# Side-chain substitutions in a minibinder against a Chitinophagaceae protein

The binder covers a mostly helical surface of its target, the viral A-type inclusion protein from a Chitinophagaceae bacterium. Methionines lie among charged and polar residues on this surface, which extends to an adjoining loop and a hydrophobic stretch near the N-terminus. The binder is a helical miniprotein of 79 residues.

Target sequence, possibly a single domain of the protein: MKKIVLPLLLVIVAFACNNNHDGHKPSDKAPKTLEDSLVKDIDDGHIVGMSKMAKLHKAQQNVKRALDSIAVLPVKTQQAAAEYVAALNKAAEDLNYADFAMEKWMTEYNPDSSLNDKEKRLQYLHSEQMKVDKMKNAILNSLQKADSILQITK

Starting binder sequence: MPEHQVRFLRRLFRIALRRQKAKGELSEEEVEDIIFFYAYFYRMLRKSDSPEARELRRELAEALSPEQLRQFYRILREL

Here is the predicted structure of the unmutated complex.
């Protein structure tokens, strides 16, 4: 009954280049091209990152709440918490960077880049795979750090 | 937002709709993640005034049930 919408990212992986057949060749058994593999690897990394964005947004809110709670305490209590505040600020910075990195990459990625030049296209896709991996890891690492830091106070 | 990114998001959305028709039940968590994705994409698309971006924003909202759409706008307001 609540089955109207599927995870967008999982569906993307399944579509890989299905509609560009040349029509007269009966060969569906040819292996996927390197280009197709790179596009799939990029999509997979993006899917992993996007699947964590709801948790990342929640973590941003929780870190801010923790910082705000400390900021209204007496000055001597704030001084005693200085290392914890520094860790919270670092966690906030890492979460905010990861959020920015996802949006920046989605804005800049051109899946149709260099369609007329196979070598330039492969170079571009390799470069974008590396960027997606860095972005994915920034998201995952920022979440792990925030979870660890927020558990300390409870 | 560049026009090629609007086209990229539209391709992703069309594929998601096609797979949605073929799938069975989703967990509550999976549904919540999908609604967040739609709100996240909608926010990005609001930065563009192009007819293509406006149409895609409409399509994202229309893909959601009334119950899901309430959750979508709640998330979008927080983003």
């Amino acid at each position: 009954m609540k089955k109207i919408v599927l995870p967008l990212l999982l569906v993307i992986v399944a579509f890989a280049c299905n509609n560009n057949h040349d029509g007269h060749k009966p060969s569906d058994k040819a292996p996927k091209t390197l280009e197709d593999s790179l596009v799939k690897d990029i999509d997979d990394g993006h899917i992993v990152g996007m699947s964590k964005m709801a948790k990342l947004h929640k973590a941003q809110q929780n870190v801010k709440r923790a910082l705000d709670s400390i900021a209204v305490l007496p000055v001597k209590t704030q001084q005693a918490a200085a290392e914890y505040v520094a860790a919270l600020n670092k966690a906030a910075e890492d979460l905010n960077y990861a959020d920015f990195a996802m949006e920046k990459w989605m804005t800049e990625y051109n899946p149709d880049s260099s369609l007329n030049d196979k070598e330039k296209r492969l170079q571009y896709l390799h470069s974008e795979q590396m960027k997606v991996d860095k972005m994915k890891n920034a998201i995952l690492n920022s979440l792990q750090k925030a979870d660890s830091i927020l558990q300390i106070t409870k | 937002m560049p026009e090629h990114q609007v086209r990229f998001l539209r391709r992703l959305f069309r594929i998601a709709l096609r797979r949605q028709k073929a799938k069975g039940e989703l967990s509550e968590e999976e549904v919540e993640d999908i609604i967040f994705f739609y709100a996240y994409f909608y926010r990005m698309l609001r930065k563009s005034d192009s007819p293509e971006a406006r149409e895609l924003r409409r399509e994202l909202a229309e893909a959601l049930s009334p119950e899901q759409l309430r959750q979508f706008y709640r998330i979008l307001r927080e983003l």

All structures and outcomes described here are computed predictions, and none has been tested experimentally.

In the starting design, helix 2 of the binder lays F36, F37, Y40, F41 and M44 across a patch that includes target M50, M53, M102 and M106, while binder R43 and K47 form salt bridges with target E103. Helix 1 meets the target loop from Y109 to P111 through H4 and F8. Each variant is compared with its parent, the best design up to that point.

## 1. L9A

Variant L9A is predicted to be strongly affinity-lowering. In the parent, L9 on helix 1 only grazes target M106, and with alanine the binder can no longer be placed reliably. The position may need a long hydrophobic side chain, either to reach the methionine or to support the binder's own fold. L9 is retained.

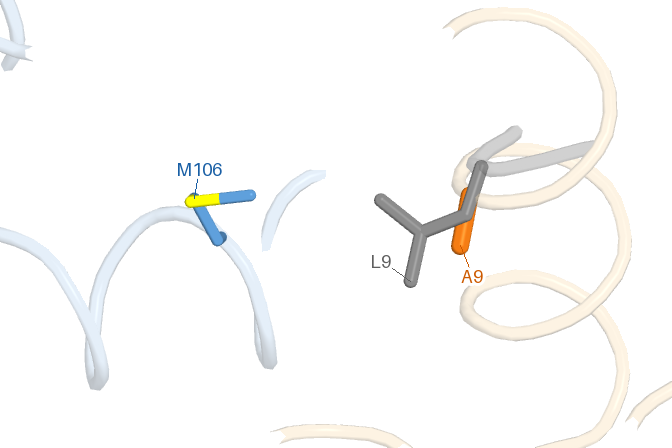
L9A is overlaid on the parent's pose near target M106, with the old side chain in gray, the new one in orange and the target in blue. Each close-up shows one of several predicted models, with close polar atoms joined by dashes; the description keeps to bonds found in a majority of the models.

## 2. L79Y

With L79Y under evaluation, the model gives a much looser binder than the parent. The C-terminal leucine rests against target H57, whereas the tyrosine variant has no dependable binding geometry. A larger, more rigid ring may fit poorly here, and the substitution is dropped.

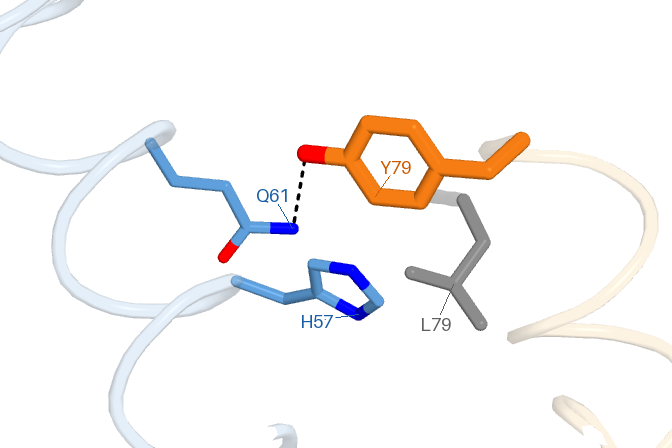
L79Y is shown with target H57 and Q61.

## 3. Y38M+E67W

Y38M+E67W can be read as a downgrade to predicted binding. Binder Y38 on helix 2 brushes target V5, a contact that methionine does not sustain, and the binder shifts. Position 67 on helix 4 makes no lasting target contact with either side chain. These sparse contacts do not explain the loss, and neither substitution can be blamed alone. Both are discarded.

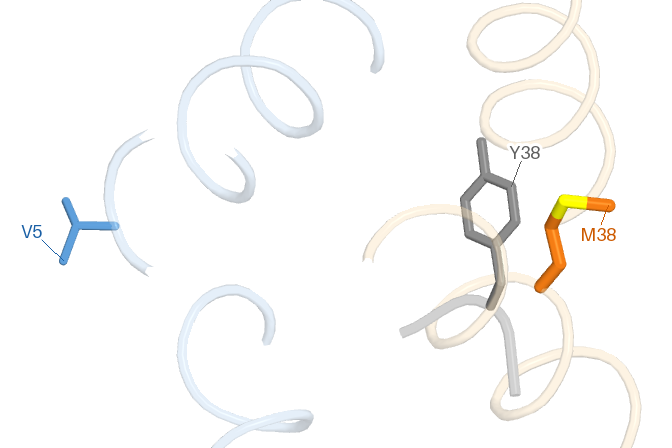
Y38M is shown with target V5.

## 4. E78L

E78L merits attention because it severely impairs modelled binding. Binder E78 on helix 4 lies just within reach of target H57 and Q61, and the leucine variant yields no well-defined complex. Those polar neighbours plausibly suit a carboxylate better than a hydrocarbon that cannot form hydrogen bonds. E78 stays.

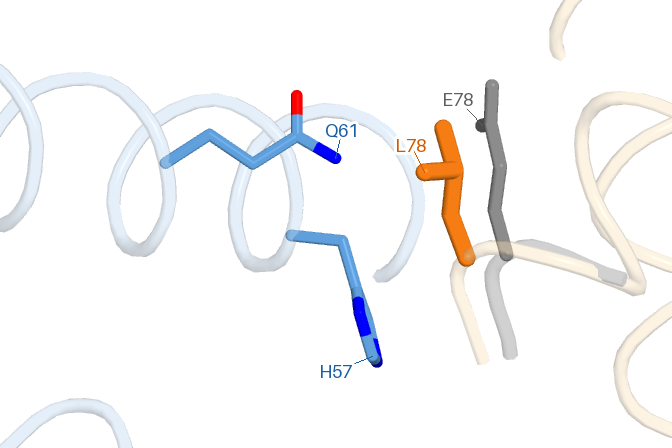
E78L is shown with target H57 and Q61.

## 5. Q5Y

Q5Y renders the binder far less potent in predicted binding. Binder Q5 on helix 1 sits against target M106 and T107, and with tyrosine its placement becomes uncertain. The aromatic ring is probably too bulky for this close approach. The parent is kept.

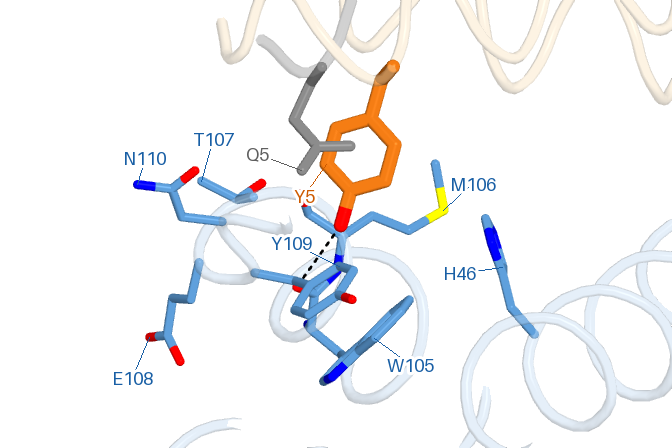
Q5Y is shown with target H46 and the stretch from W105 to N110.

## 6. R19V

Variant R19V is classed as affinity-lowering in the prediction. Binder R19 on helix 1 leans on target V11, while the valine variant has no trustworthy docked arrangement. Valine gives up both reach and charge and is less favourable in a helix, any of which could matter. R19 is retained.

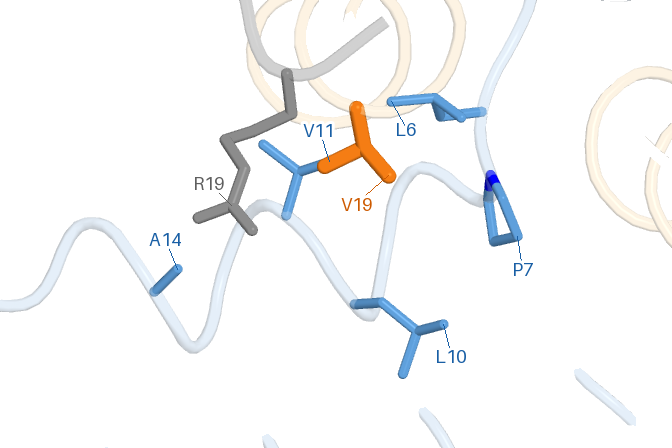
R19V is overlaid on the parent's pose with target L6, P7, L10, V11 and A14.

## 7. Q5I+A63W

The pair under evaluation is Q5I+A63W, and the result is expected to bind far more loosely than the parent. Binder Q5 contacts target M106 and T107, and binder A63 on helix 3 skims target V5. The variant cannot be positioned with any certainty. Either the branched isoleucine or the large tryptophan could cause crowding, but their effects cannot be separated. Neither is kept.

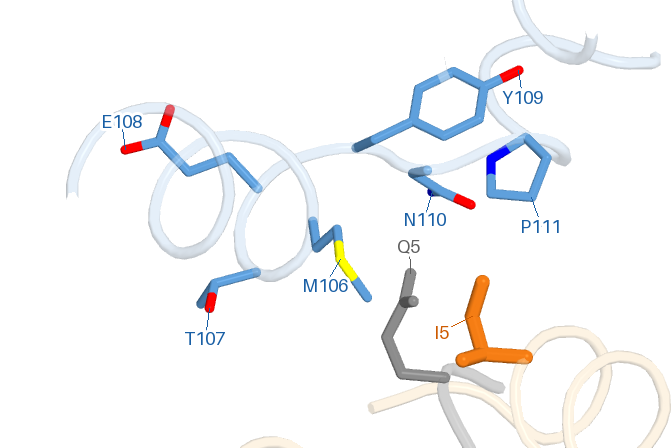
Q5I is shown with target residues M106 to P111.

## 8. F41Y

F41Y amounts to an upgrade to predicted binding. Binder F41 on helix 2 lies against target M106. Tyrosine keeps that contact, adds target M50 and forms a hydrogen bond to target H46. The gain likely comes from a hydroxyl that finds a polar partner while the ring stays among the methionines.

As the binder shifts, its L12 meets target I47 and its L79 leaves target H57. The F41Y variant becomes the parent.

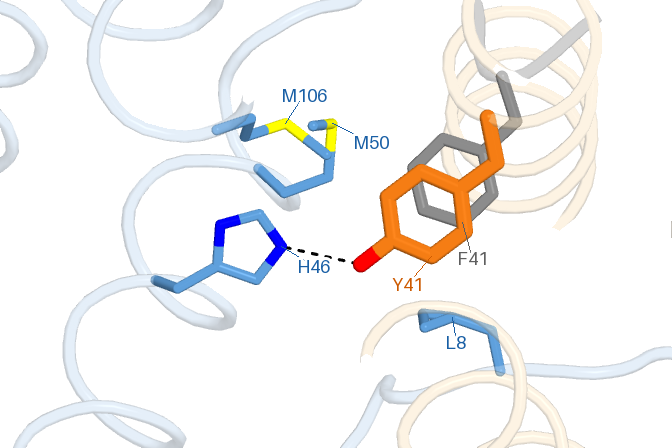
F41Y is shown with target L8, H46, M50 and M106.

## 9. Q5A

Q5A is of interest because it improves computed binding. In the current parent, Q5 touches target T107 and hydrogen-bonds to the backbone of target M106 and T107. Alanine gives up those bonds but stays against T107. The binder resettles so that its P2 also meets target T107, and its H4 contacts target E108 and hydrogen-bonds to the backbone of target Y109. Binder L12 parts from target I47, and binder E29 loses a salt bridge with target K55.

Given the poor results of the tyrosine and isoleucine variants, a small residue here probably lets the start of helix 1 seat better. Q5A is carried forward.

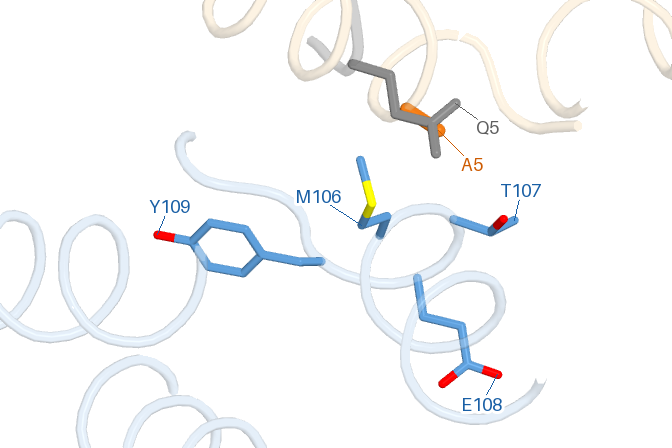
Q5A is shown with target M106, T107, E108 and Y109.

## 10. L9M

L9M makes the binder far more potent at binding the target in the model. Where leucine has only marginal contact with target M106, methionine packs against it. In the adjusted pose, binder F8 trades target M106 for H46, and binder L12 reaches target D43 and I47. Binder F36 loses contact with target M50, as does binder F37 with target S51.

Together with L9A, this suggests that position 9 rewards hydrophobic reach, which the long, flexible methionine supplies. L9M joins F41Y and Q5A in the parent.

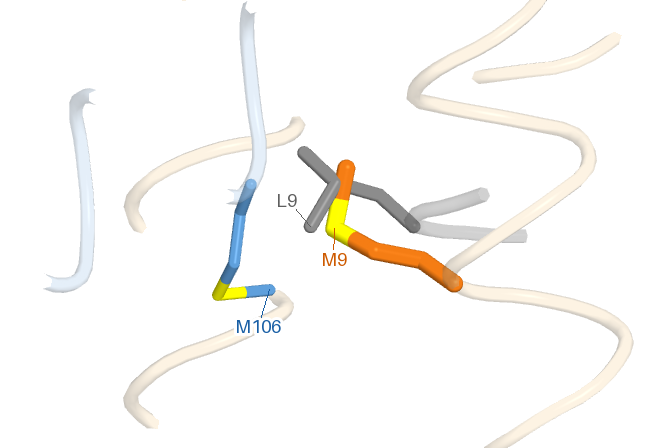
L9M is shown with target M106.

## 11. R19Y

Variant R19Y is computed to be sharply affinity-lowering. In this parent, R19 forms a salt bridge with target D44. Tyrosine instead lies against target L8 and V11 in the hydrophobic N-terminal stretch. The pose changes, separating binder F8 from target H46 and binder L12 from target D43 and I47. Since valine also fares poorly, the position appears to prefer a long, charged side chain. R19 stays.

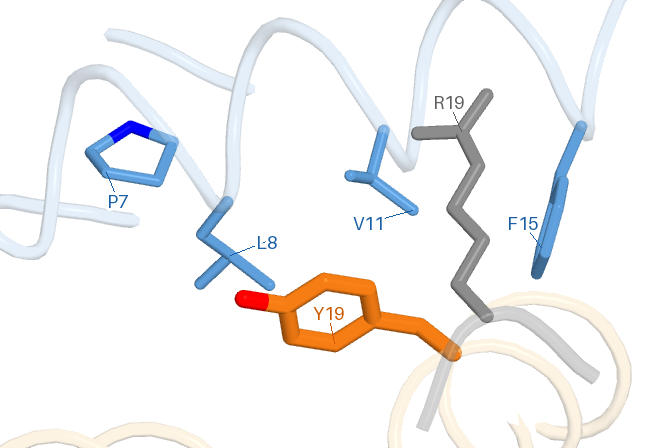
R19Y is shown with target P7, L8, V11 and F15, with the parent overlaid on the variant's pose.

## 12. E25V

When E25V is evaluated, the predicted binding is about as tight as the parent's. Position 25 lies in a binder loop, where neither glutamate nor valine holds a persistent target contact. That probably explains the tolerance, and the parent is unchanged.

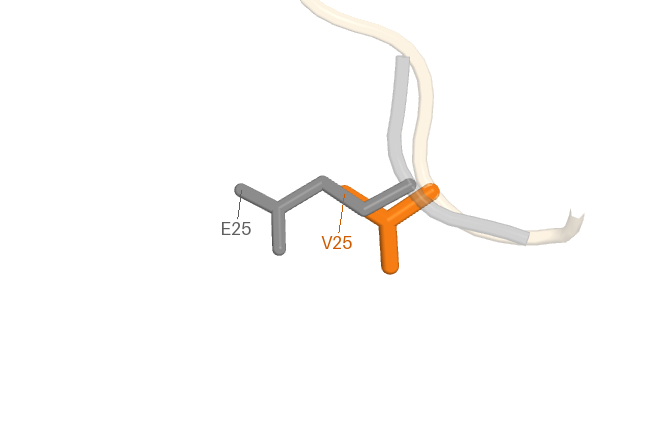
E25V is shown with the parent overlaid on the variant's pose and no target residue near enough to draw.

## 13. E25K

E25K is best regarded as neutral for predicted binding. The binder moves, but lysine is no more engaged with the target than glutamate is. Charge at this loop position seems to matter little, since it can be removed or reversed. E25 is kept.

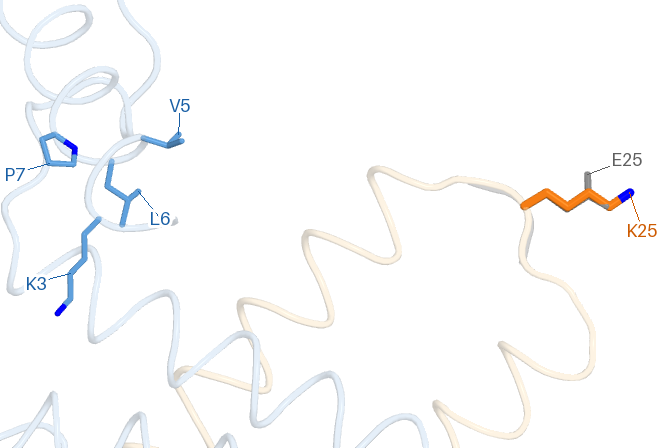
E25K is shown with target K3, V5, L6 and P7.

## 14. H4K

H4K is worth noting because it leaves modelled binding essentially unmoved. Binder H4 on helix 1 contacts target E108 and N110 and hydrogen-bonds to the backbone of target Y109. Lysine retains only the N110 contact. Binder A5 and L79 also disengage from target T107 and H57, respectively, while binder R18 gains a salt bridge with target D28. The gain may offset the losses, and H4K is not adopted.

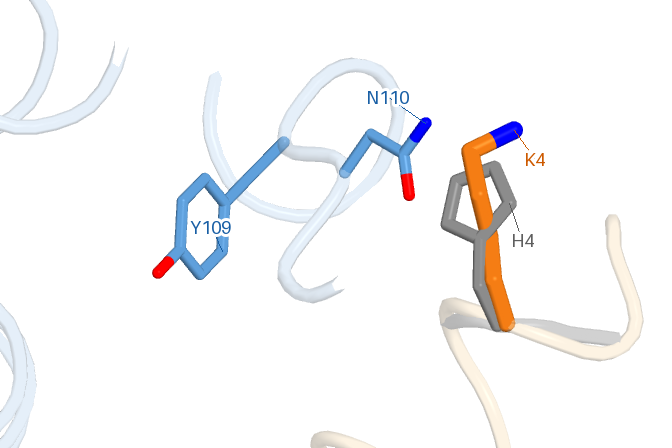
H4K is shown with target Y109 and N110, with the parent overlaid on the variant's pose.

## 15. S65N

S65N leaves the binder neither more nor less potent in predicted binding. Although the pose shifts, this binder loop position has no stable target contact before or after. One small polar residue apparently serves as well as another, and the parent stands.

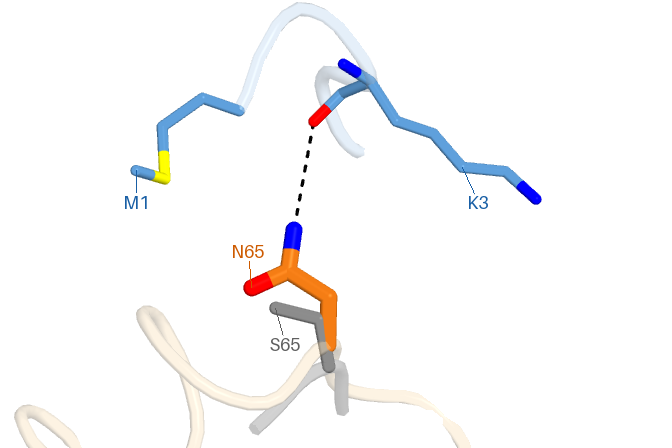
S65N is shown with target M1 and K3.

## 16. S65M

Variant S65M is predicted to be affinity-preserving. The binder shifts, and methionine just reaches target P7, where serine has no regular partner. So slight a touch probably adds little, and S65 remains.

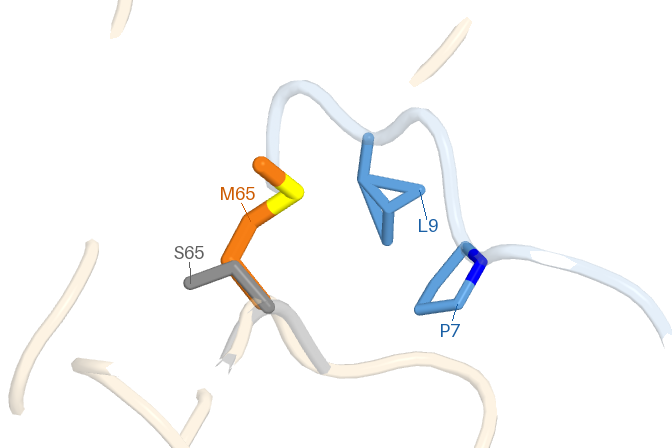
S65M is shown with target P7 and L9, with the parent overlaid on the variant's pose.

## 17. F8Q

The substitution under evaluation is F8Q, and the modelled binder is much looser than the parent. Binder F8 on helix 1 nestles among target H46, W105, Y109 and P111. Glutamine stays against Y109 and P111 and forms hydrogen bonds to target D43 and H46, but loses the packing with H46 and W105. In the shifted pose, binder Y41 also loses its hydrogen bond to target H46 and its packing with target H46 and M50.

The new polar bonds do not appear to replace an aromatic ring in this ring-lined pocket, and F8 may also help hold Y41 in position. F8 is retained.

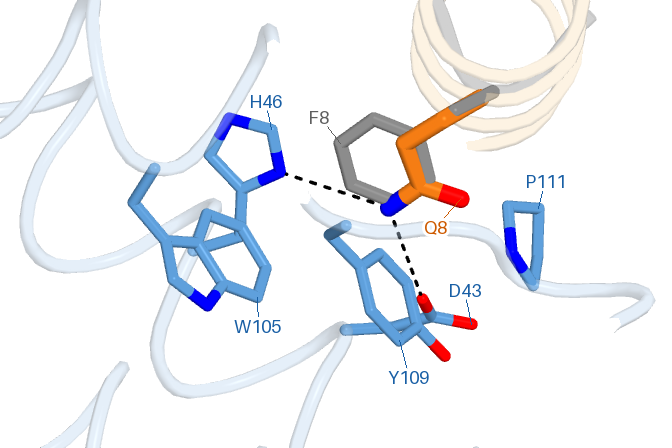
F8Q is shown with target D43, H46, W105, Y109 and P111.

## 18. L12I+F37W

L12I+F37W counts as an upgrade to expected binding. On helix 1, I12 contacts target D43, H46 and I47, just as leucine does. On helix 2, W37 keeps the phenylalanine's contact with target M50 and extends to target I47. The binder shifts, and its A5 and L79 lose target T107 and H57, respectively.

The larger indole may cover the hydrophobic patch more fully, and isoleucine may fit the same neighbours differently. Neither is tested alone, so the gain belongs to the pair, and both are carried forward.

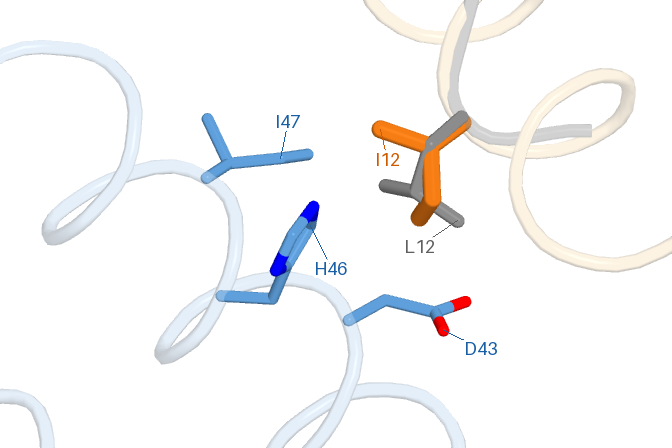
L12I is shown with target D43, H46 and I47, with the parent overlaid on the variant's pose.

## The resulting design

The best design overall is Q5A+L9M+L12I+F37W+F41Y. It is predicted to bind far better than the starting design, and its interface is modelled with confidence.

Final binder sequence: MPEHAVRFMRRIFRIALRRQKAKGELSEEEVEDIIFWYAYYYRMLRKSDSPEARELRRELAEALSPEQLRQFYRILREL

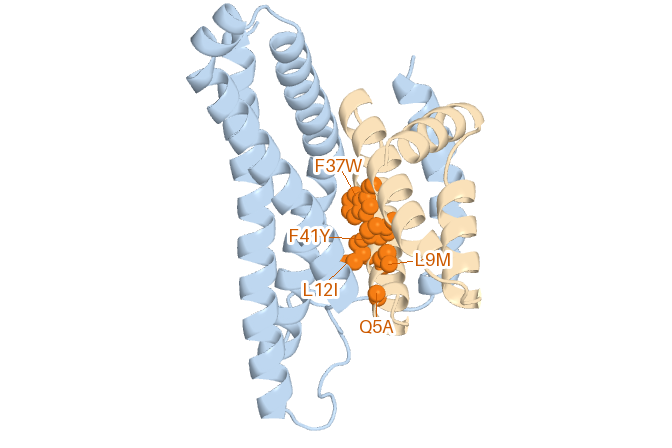
The whole final complex is shown with the target in pale blue, the binder in pale orange and the side chains that differ from the start as orange spheres.

## What this target wants from a binder

The predictions favour aromatic and hydrophobic side chains on binder helices 1 and 2, laid over target H46, I47, M50 and M106. On helix 1, they favour an aromatic ring at position 8 for the pocket beside target W105 and Y109, methionine at 9 to reach target M106, and a small residue at 5. On helix 2, tyrosine at 41 combines methionine packing with a hydrogen bond to target H46. Binder I12 and W37 are favoured as a pair around target I47. Binder F36, Y40 and M44 complete the modelled core, although no variant tests them.

Complementary charges surround this core. Binder R19 pairs with target D44 despite the nearby like charge of target K40, and binder E78 hydrogen-bonds to target H57. Untested salt bridges link binder R7 and R11 to target D112 and D43, binder R43 and K47 to target E103, and binder E29, E32 and D33 to the target's K55 and K58 patch.

The predictions argue against bulk at binder position 5, a short side chain at 9, a polar replacement for the ring at 8, hydrophobic replacements at 19 or 78, and tyrosine at 79. Binder loop positions 25 and 65 tolerate the substitutions tried but offer no predicted gain. Added hydrogen bonds appear to help when the existing packing survives, as with F41Y, and not when they come at its expense, as with F8Q.